# A nanobody against an RCK N-terminal domain: round-by-round problems

The target is an RCK N-terminal domain-containing protein from Paenibacillaceae.

Target sequence: MNKHENVILVSAPNLRGEQFVRALLHRHIPFAAIVNNEQEYERLLGLGVETIIAVDTSDEGVWPAAPDIGIGRVYLFERSLNQICRYLLICRKWSNNPIYVITEQVRPKLMYRGLGANYVIYASGQDSNFLITDEMTDHESTGEDDTK

Starting nanobody, numbered sequentially along the chain: DVQLVESGGGLVQPGGSLRLSCAASGRTISDYSMGWFRQAPGKAREFVVAIRPGGRTYDAVSLEGRFTISRDNAKNTVYLQINSLRPEDTAVYYCASTLPTVIVYGGFAGVYVYWGQGTLVTVSS

In silico complex, binder last:
């Protein structure tokens, strides 16, 4: 995370999201987590997540400025409609990088895309490994070289 | 570990001003988000204002901008400037700090892990 590269941002409010976070931790892929409540904060801290961004989403009149860290691809696991909508609005203002929504709901894609999502993944089961890409893994193997 | 000690509290008249200090020891605070909270008798602890490592500040909208946080990294100290004091500002004021890798927006008291003992501010005529 000391390079000028952007880091993955994850919202992991549910078991599918936690499995994704565990996969990132196991593979030593750099990321930050976003939370909007103390329960999720404590859970992610207990999983060993190092970088956590805590945002008070209850004050709709105040928009948090972008954090000092560069935000790369964003993965938002949906727990509730209110949370996912607030995160989309915030994260879209922080970065133009791709935002993925992972949901178990059958909501129309245009709803998420209208709020700023680039990709909507309708998922079942608890396996999130399919979201890990070779690009994420290659970060560690190419840390000193500009081989892209 | 970080230890925080507040000072500067006392009895003040309505309309006055007061500056509280929070001296930190154990670690350099330049990498931490720092915040001020207060607790009036019989009430829940309330967020007042916070400052991030980069210097950006966030305050509680209900306090109408009367509370300003600043940081002096050379003295390892955080300040709270309170202006236009009102009787409802009577409270114990607490300085608090997050872990250095936590970025906080707003008054999530649960993400602050280091707390001072507090300093009492009494506003009375």
């Amino acid at each position: 995370m000391n390079k000028h590269e952007n880091v993955i941002l994850v919202s992991a409010p549910n078991l599918r999201g936690e499995q994704f976070v565990r996969a990132l931790l196991h593979r030593h892929i750099p990321f930050a987590a976003i939370v909007n409540n103390e329960q999720e904060y404590e859970r992610l801290l207990g999983l060993g997540v190092e970088t956590i961004i805590a945002v008070d989403t209850s004050d709709e009149g105040v928009w948090p400025a972008a954090p000092d860290i560069g935000i790369g691809r964003v993965y938002l696991f949906e727990r509730s409609l209110n949370q996912i909508c607030r995160y989309l609005l915030i994260c879209r203002k922080w970065s133009n990088n791709p935002i993925y929504v992972i949901t178990e709901q059958v909501r129309p894609k245009l709803m998420y895309r209208g709020l700023g999502a680039n990709y909507v993944i309708y998922a079942s089961g608890q396996d999130s490994n399919f979201l890990i890409t070779d690009e994420m893994t290659d970060h560690e193997s190419t840390g000193e070289d500009d081989t892209k | 570990d970080v230890q925080l000690v507040e000072s500067g509290g006392g009895l003040v008249q309505p309309g006055g001003s007061l500056r509280l200090s929070c001296a930190a020891s154990g670690r350099t605070i330049s990498d931490y988000s720092m915040g001020w909270f207060r607790q009036a008798p019989g009430k829940a602890r309330e967020f007042v204002v916070a400052i991030r490592p980069g210097g950006r500040t966030y305050d509680a909208v209900s306090l109408e901008g009367r509370f300003t946080i600043s940081r002096d990294n050379a003295k390892n100290t955080v300040y709270l400037q309170i202006n236009s004091l009102r009787p409802e500002d009577t409270a114990v004021y607490y300085c608090a700090s997050t872990l250095p890798t936590v970025i906080v927006y707003g008054g999530f008291a649960g993400v602050y892990v280091y707390w001072g003992q507090g300093t009492l501010v009494t506003v009375s005529s």

Every structure and every change in binding described here is a computer prediction, not a measurement.

## The CDR3 tip and nearby CDR2

Round 1. Three replacements are made together in the binder: Y to I at position 58 in CDR2, and F to P at position 108 and V to N at position 111, both in CDR3. Y58 lightly touches the target's P64 and A65, F108 lies against N36, N37, A54, V55 and D56, and V111 rests on Y41. How does the set fare?

Result: The set is strongly disfavored by the calculation, and the starting design stays the working design. The model gives no trustworthy placement for the new residues, so their contacts can't be read. Perhaps the loss of the large aromatic side chain at 108 matters, but the round can't separate the three.

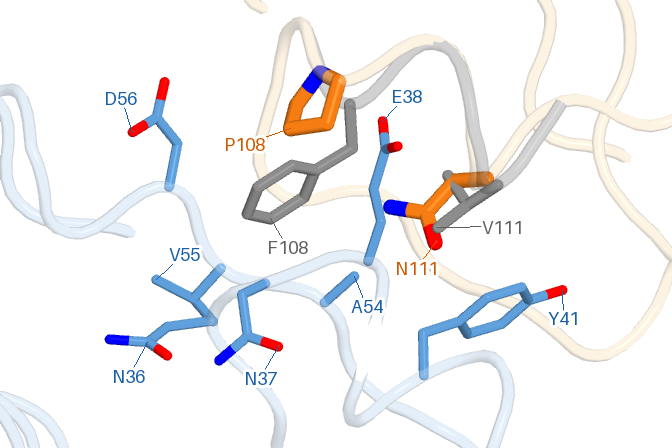
The F to P replacement at 108 and V to N at 111, laid onto the earlier pose, with the old side chains gray, the new ones orange and target residues including N37, Y41 and V55 blue. In every panel, a dashed line is a polar contact in that particular model; the text counts only contacts that most of the models share.

Round 2. Two glycines gain side chains: G to A at position 54 in CDR2 and G to N at position 106 in CDR3. G54 grazes the target's D68, and G106 grazes D56. Is there room for the additions?

Result: Predicted affinity is lower, and neither replacement is kept. The new residues aren't placed reliably. Crowding is a possible cause, since any side chain is bulkier than glycine's single hydrogen, but which position is responsible stays open.

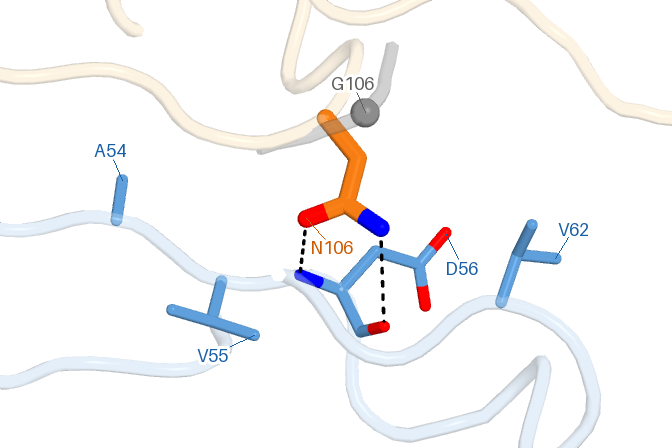
The G to N replacement at 106, near the target's A54, V55, D56 and V62.

Round 3. F goes to Y at position 108, and its neighbor goes from A to K at position 109. F108 still lies against N36, N37, A54, V55 and D56, while A109 only brushes E38. Do a hydroxyl and a positive charge suit this spot?

Result: The pair is predicted to be harmful, and the working design is unchanged. A lysine near the acidic E38 might look attractive, yet the prediction doesn't bear that out. With no dependable pose for either residue, the contacts don't explain why.

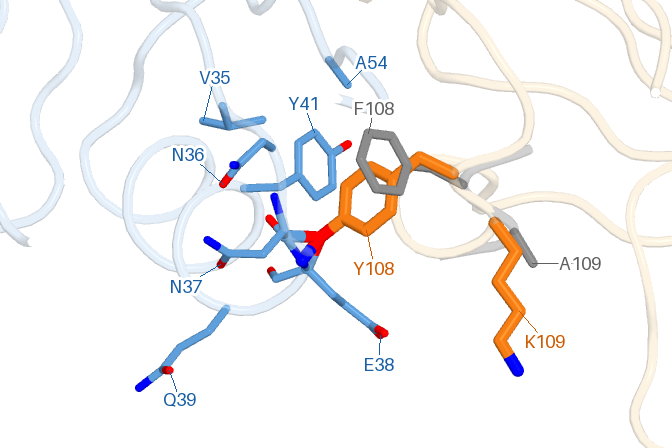
The F to Y replacement at 108 and A to K at 109, near the target's N37, E38, Y41 and A54.

Round 4. Position 109 changes alone, from A to V. The alanine makes only slight contact with E38. What does a somewhat larger nonpolar side chain do here?

Result: The replacement is predicted to be harmless, with no real change either way, and it isn't carried forward. The backbone of V109 now hydrogen-bonds to E38. The side chain itself adds no listed contact, which may be why so little changes.

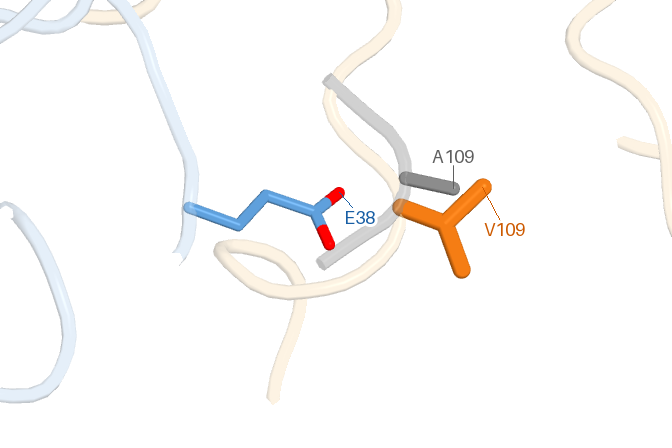
The A to V replacement at 109, near the target's E38.

Round 5. R goes to Y at position 52 in CDR2, and F goes to M at position 108 in CDR3. R52 lightly touches the target's A66 and P67; F108 has the five neighbors already described. Can a flexible, unbranched side chain stand in for the ring at 108?

Result: Predicted affinity is much higher, and both replacements enter the working design. M108 keeps all five of the phenylalanine's neighbors and adds E38, while Y52 settles on nothing. V111 gains A54, though I103 loses I53 and Y105 loses its contacts with A65. Methionine's flexibility may help it fit this surface, but the two replacements are not tested apart.

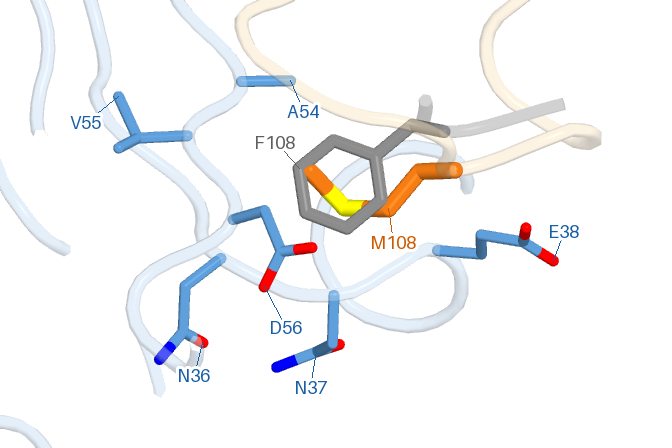
The F to M replacement at 108, near the target's N36, N37, E38, A54, V55 and D56.

## The CDR3 stretch facing E38 and Y41

Round 6. G goes to S at position 110 and V to T at position 111. The backbone of G110 hydrogen-bonds to E38, and V111 lies against Y41 and A54. Does this stretch accept small hydroxyl-bearing side chains?

Result: The calculation disfavors the pair by a wide margin, so G110 and V111 remain. Neither new residue has a reliable placement. Threonine is close to valine in size but more polar, which may suit Y41 and A54 less well; the serine could equally be at fault.

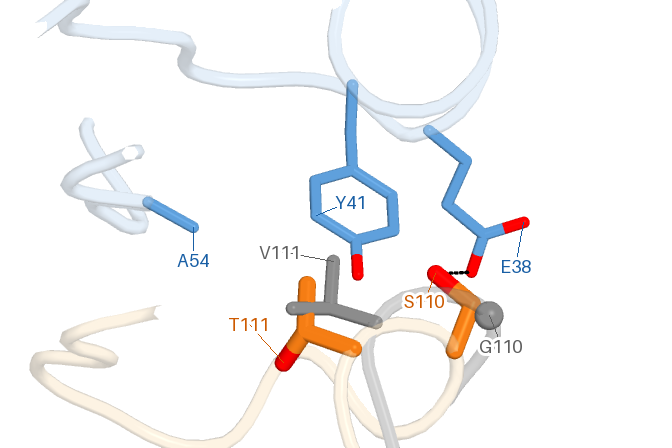
The G to S replacement at 110 and V to T at 111, near the target's E38, Y41 and A54.

Round 7. The same two positions change again, now G to T at 110 and V to N at 111. The old contacts are those of the previous round: E38 for G110, Y41 and A54 for V111. Does a different polar pair do any better?

Result: No; this pair, too, is predicted to be very harmful, and the working design stands. The placement is again unreliable. Asparagine's polar amide may be a poor match for the nonpolar contacts of V111, although the two changes can't be told apart.

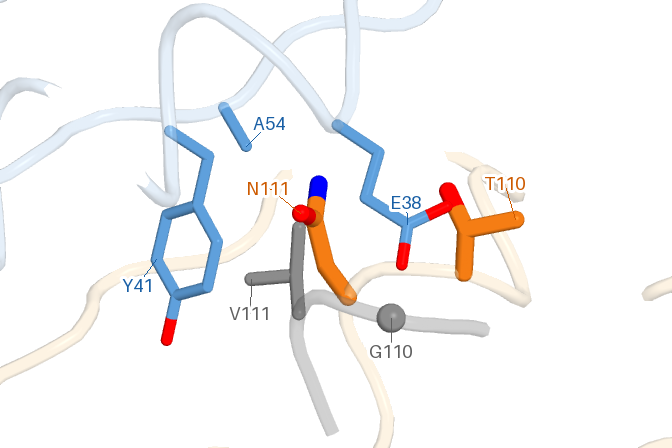
The G to T replacement at 110 and V to N at 111, near the target's E38, Y41 and A54.

Round 8. Position 110 changes alone, from G to F. The glycine offers only its backbone hydrogen bond to E38. What does a large aromatic side chain do in its place?

Result: The replacement is favored by the calculation and joins the working design. F110 lies against N37, E38 and Y41, and I103 regains I53. In exchange, the backbone hydrogen bonds from 110 and 109 to E38 disappear, and M108 lets go of N37 and E38. The likely gain is the broad nonpolar surface of the ring, which glycine lacks.

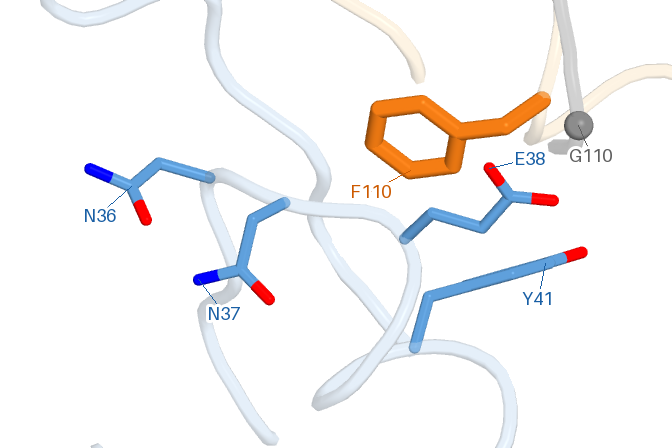
The G to F replacement at 110, near the target's N36, N37, E38 and Y41.

## The CDR3 strand from L99 to Y105

Round 9. Three CDR3 replacements come together: L to I at position 99, I to Y at 103 and F to L at 110. L99 rests on the target's L45. I103 pairs backbone to backbone with I52 and A54 and touches I53, and F110 covers N37, E38 and Y41. Do these nonpolar positions accept other shapes?

Result: Predicted affinity is much lower, and none of the three is kept. I99 loses its hold on L45. Y103 keeps its backbone pairing and reaches T51, I53 and I69, but L110 sits by E38 and E42, away from N37 and Y41. Losing the ring at 110 may contribute, though the blame can't be divided.

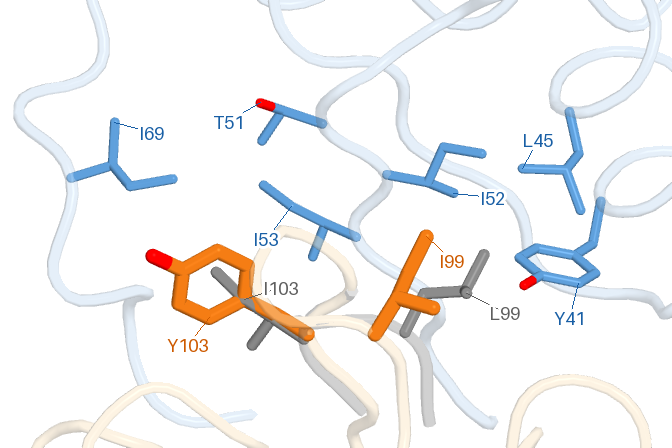
The L to I replacement at 99 and I to Y at 103, near the target's L45, T51, I53 and I69.

Round 10. The next set is L to R at position 99, T to L at 101 and Y to W at 105. L99 touches L45. The side chain of T101 hydrogen-bonds to the backbone of E50, and its own backbone pairs with I52. Y105 pairs with A54 and D56 and lies against I53, V55 and P64. What do these trades cost or bring?

Result: The set is disfavored, and the working design keeps L99, T101 and Y105. R99 still reaches L45, and W105 keeps its pairing but loses I53. L101 touches E50 and still pairs with I52, but a leucine side chain can't hydrogen-bond, and that loss may weigh on the result. No single change can be singled out.

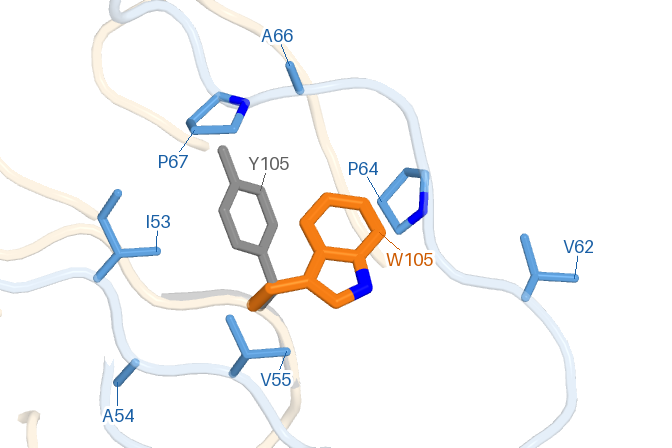
The Y to W replacement at 105, near the target's I53, V55, P64 and P67.

Round 11. T goes to N at position 101, Y to F at 105 and F to L at 110. The old contacts are as before: E50 and I52 for T101; I53, V55, P64 and the paired A54 and D56 for Y105; N37, E38 and Y41 for F110. Is the strand more tolerant of this mix?

Result: The mix is predicted to be severely harmful and is dropped. N101 keeps only its backbone pairing with I52. F105 holds all its neighbors and adds A65, while L110 again leaves N37 and Y41 for E38 and E42. The missing ring at 110 is a plausible factor, shared with round 9, but it isn't isolated here.

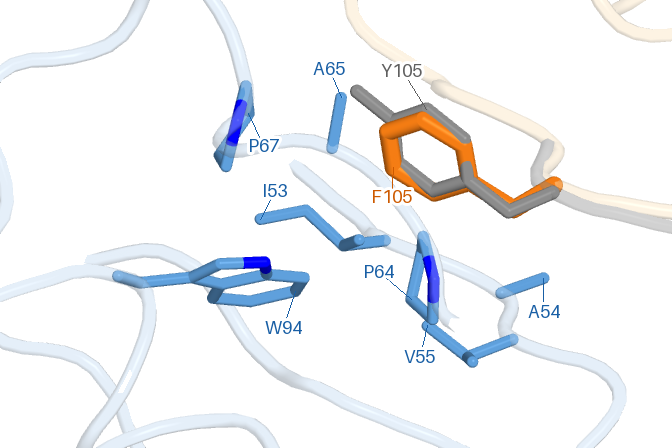
The Y to F replacement at 105, near the target's I53, V55, P64 and A65.

Round 12. Position 99 changes alone, from L to G, removing the side chain that rests on L45. How much does that one contact matter?

Result: A great deal, by this prediction: affinity comes out much lower, and L99 stays. G99 has no lasting contact with the target. New side-chain hydrogen bonds from R56 to the backbone of A66 and from Y105 to that of A65 don't make up for it. The simplest reading is that the leucine's nonpolar bulk is needed against L45.

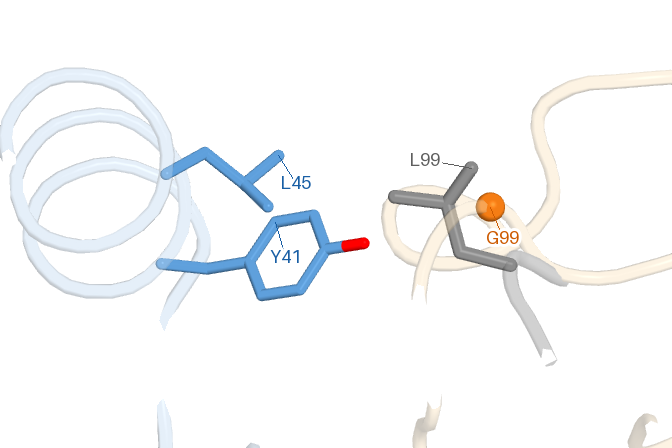
The L to G replacement at 99, near the target's Y41 and L45.

Round 13. I goes to R at position 103, F to I at 110 and V to T at 111. I103 pairs with I52 and A54 and touches I53; F110 covers N37, E38 and Y41; V111 lies on Y41 and hydrogen-bonds to it through its backbone. Does the interface hold with a charge in the strand?

Result: The calculation strongly disfavors the trio, and all three are discarded. The whole pose shifts: R103 now pairs with E50 and I52, I110 keeps E38 and Y41 but not N37, and T111 keeps only its packing against Y41. M108 also loses V55 and D56. A charged arginine is a poor substitute for isoleucine beside I53, which may contribute, but the three changes are confounded.

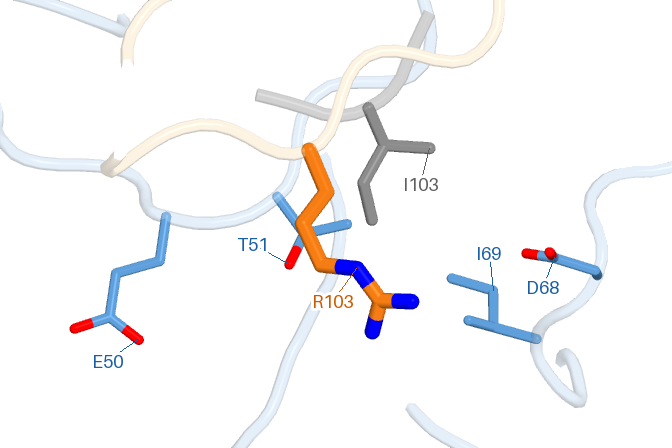
The I to R replacement at 103, with the old binder laid onto the new pose, near the target's E50, T51, D68 and I69.

## CDR2 and the far end of CDR3

Round 14. Two CDR2 replacements, Y to R at position 52 and R to S at 56, join V to T at 113 in CDR3. Neither Y52 nor R56 has a steady target contact, and V113 only grazes Y41. The first change restores the starting residue. Can positions this marginal shift the prediction?

Result: They can: the set is predicted to be helpful, and all three enter the working design. R52 comes lightly near D68, S56 touches nothing steadily, and T113 still grazes Y41. Opposite charges on R52 and D68 may help a little, but contacts this slight don't really explain the gain.

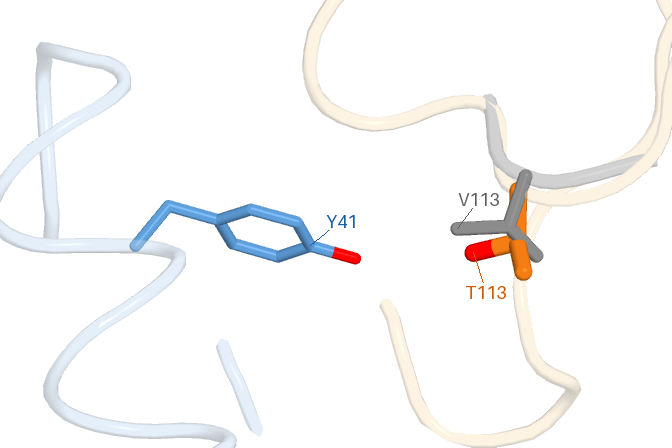
The V to T replacement at 113, near the target's Y41.

## Positions 108 and 110 again

Round 15. Position 108 changes alone, from M to A. The methionine lies against A54, V55 and D56. Is a small nonpolar side chain enough?

Result: Predicted affinity falls sharply, and M108 stays. A108 reaches only A54. F110 picks up V35 and A54, but T101 loses its pairing with I52, V102 its contact with Y41 and I103 its contact with I53. Alanine is probably too short to cover this patch.

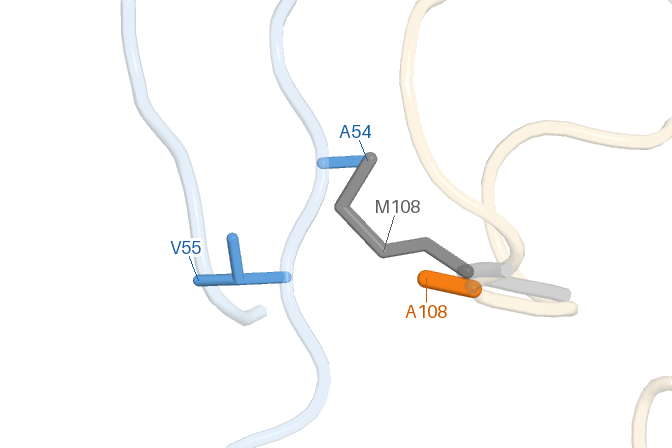
The M to A replacement at 108, with the old binder laid onto the new pose, near the target's A54 and V55.

Round 16. F goes to G at position 110 and T to V at 113, returning both to their starting residues. F110 covers N37, E38 and Y41, and T113 grazes Y41. What happens when they revert?

Result: The reversal is heavily disfavored by the calculation and isn't adopted. G110 recovers its backbone hydrogen bond to E38, V113 touches nothing steadily, and M108 loses D56. The loss of the ring is the likelier cause, given round 8, though position 113 changes too.

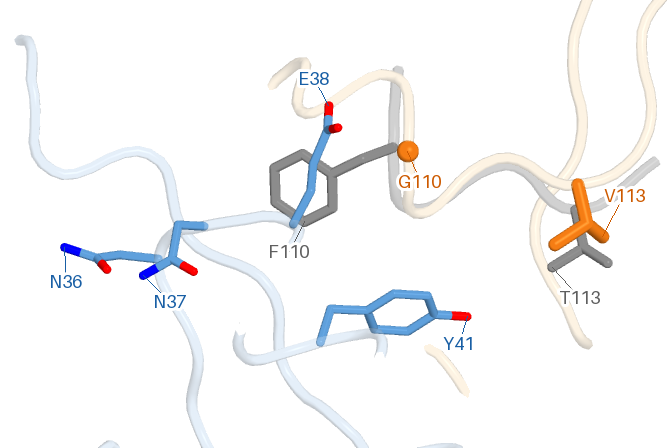
The F to G replacement at 110 and T to V at 113, near the target's N37, E38 and Y41.

Round 17. Position 110 changes alone, from F to Y, keeping a ring over N37, E38 and Y41 and adding a hydroxyl. Does the extra polar group matter?

Result: The swap is predicted to be harmless, about level with the working design, so F110 remains. Y110 keeps all three neighbors, and its side chain hydrogen-bonds to the backbone of N37. Meanwhile Y105 loses its side-chain hydrogen bond to the backbone of D68, which may offset the gain.

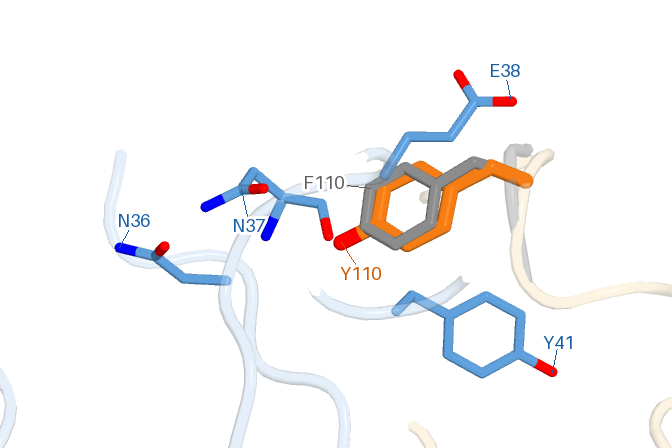
The F to Y replacement at 110, near the target's N36, N37, E38 and Y41.

## The finished interface

The best design overall is the working design from round 14. It differs from the start by R to S at 56, F to M at 108, G to F at 110 and V to T at 113, and its predicted affinity is far higher.

Final sequence: DVQLVESGGGLVQPGGSLRLSCAASGRTISDYSMGWFRQAPGKAREFVVAIRPGGSTYDAVSLEGRFTISRDNAKNTVYLQINSLRPEDTAVYYCASTLPTVIVYGGMAFVYTYWGQGTLVTVSS

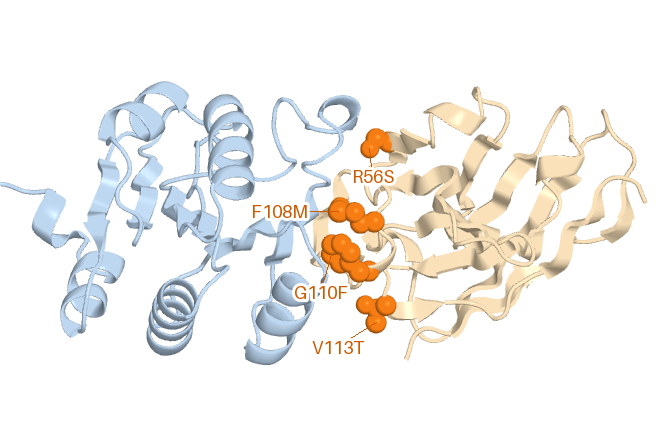
The whole final complex, with the target pale blue, the binder pale orange and the side chains that differ from the start shown as orange spheres.

## What this target wants from a binder

The predictions favor a CDR3 that pairs with the target's strand from I52 to D56 through the backbones of T101, I103 and Y105, while nonpolar side chains cover the surface on either side.

The clearest lessons come from single replacements. Position 99 needs a leucine's bulk against L45, since glycine there is very costly. Position 108 needs a long nonpolar side chain over A54, V55 and D56: methionine serves well and alanine is too small. Position 110 wants an aromatic ring over N37, E38 and Y41, where phenylalanine improves on glycine and tyrosine matches it. Leucine and isoleucine at 110 appear only in sets that fail.

Other lessons carry more doubt because the edits came together. Valine at 111 looks worth keeping, as every set that puts asparagine or threonine there is strongly disfavored. Keeping T101, I103 and Y105 is also prudent: no set that changes them is favored, but none of them is tested alone. The same caution applies to the glycines at 54 and 106.

Position 109 accepts alanine or valine equally. Positions 52, 56 and 113 touch the target little and can change, though why their joint change helps is unclear. The predictions favor avoiding small or polar residues at 108, leaving 110 without a ring, and placing a charge at 103.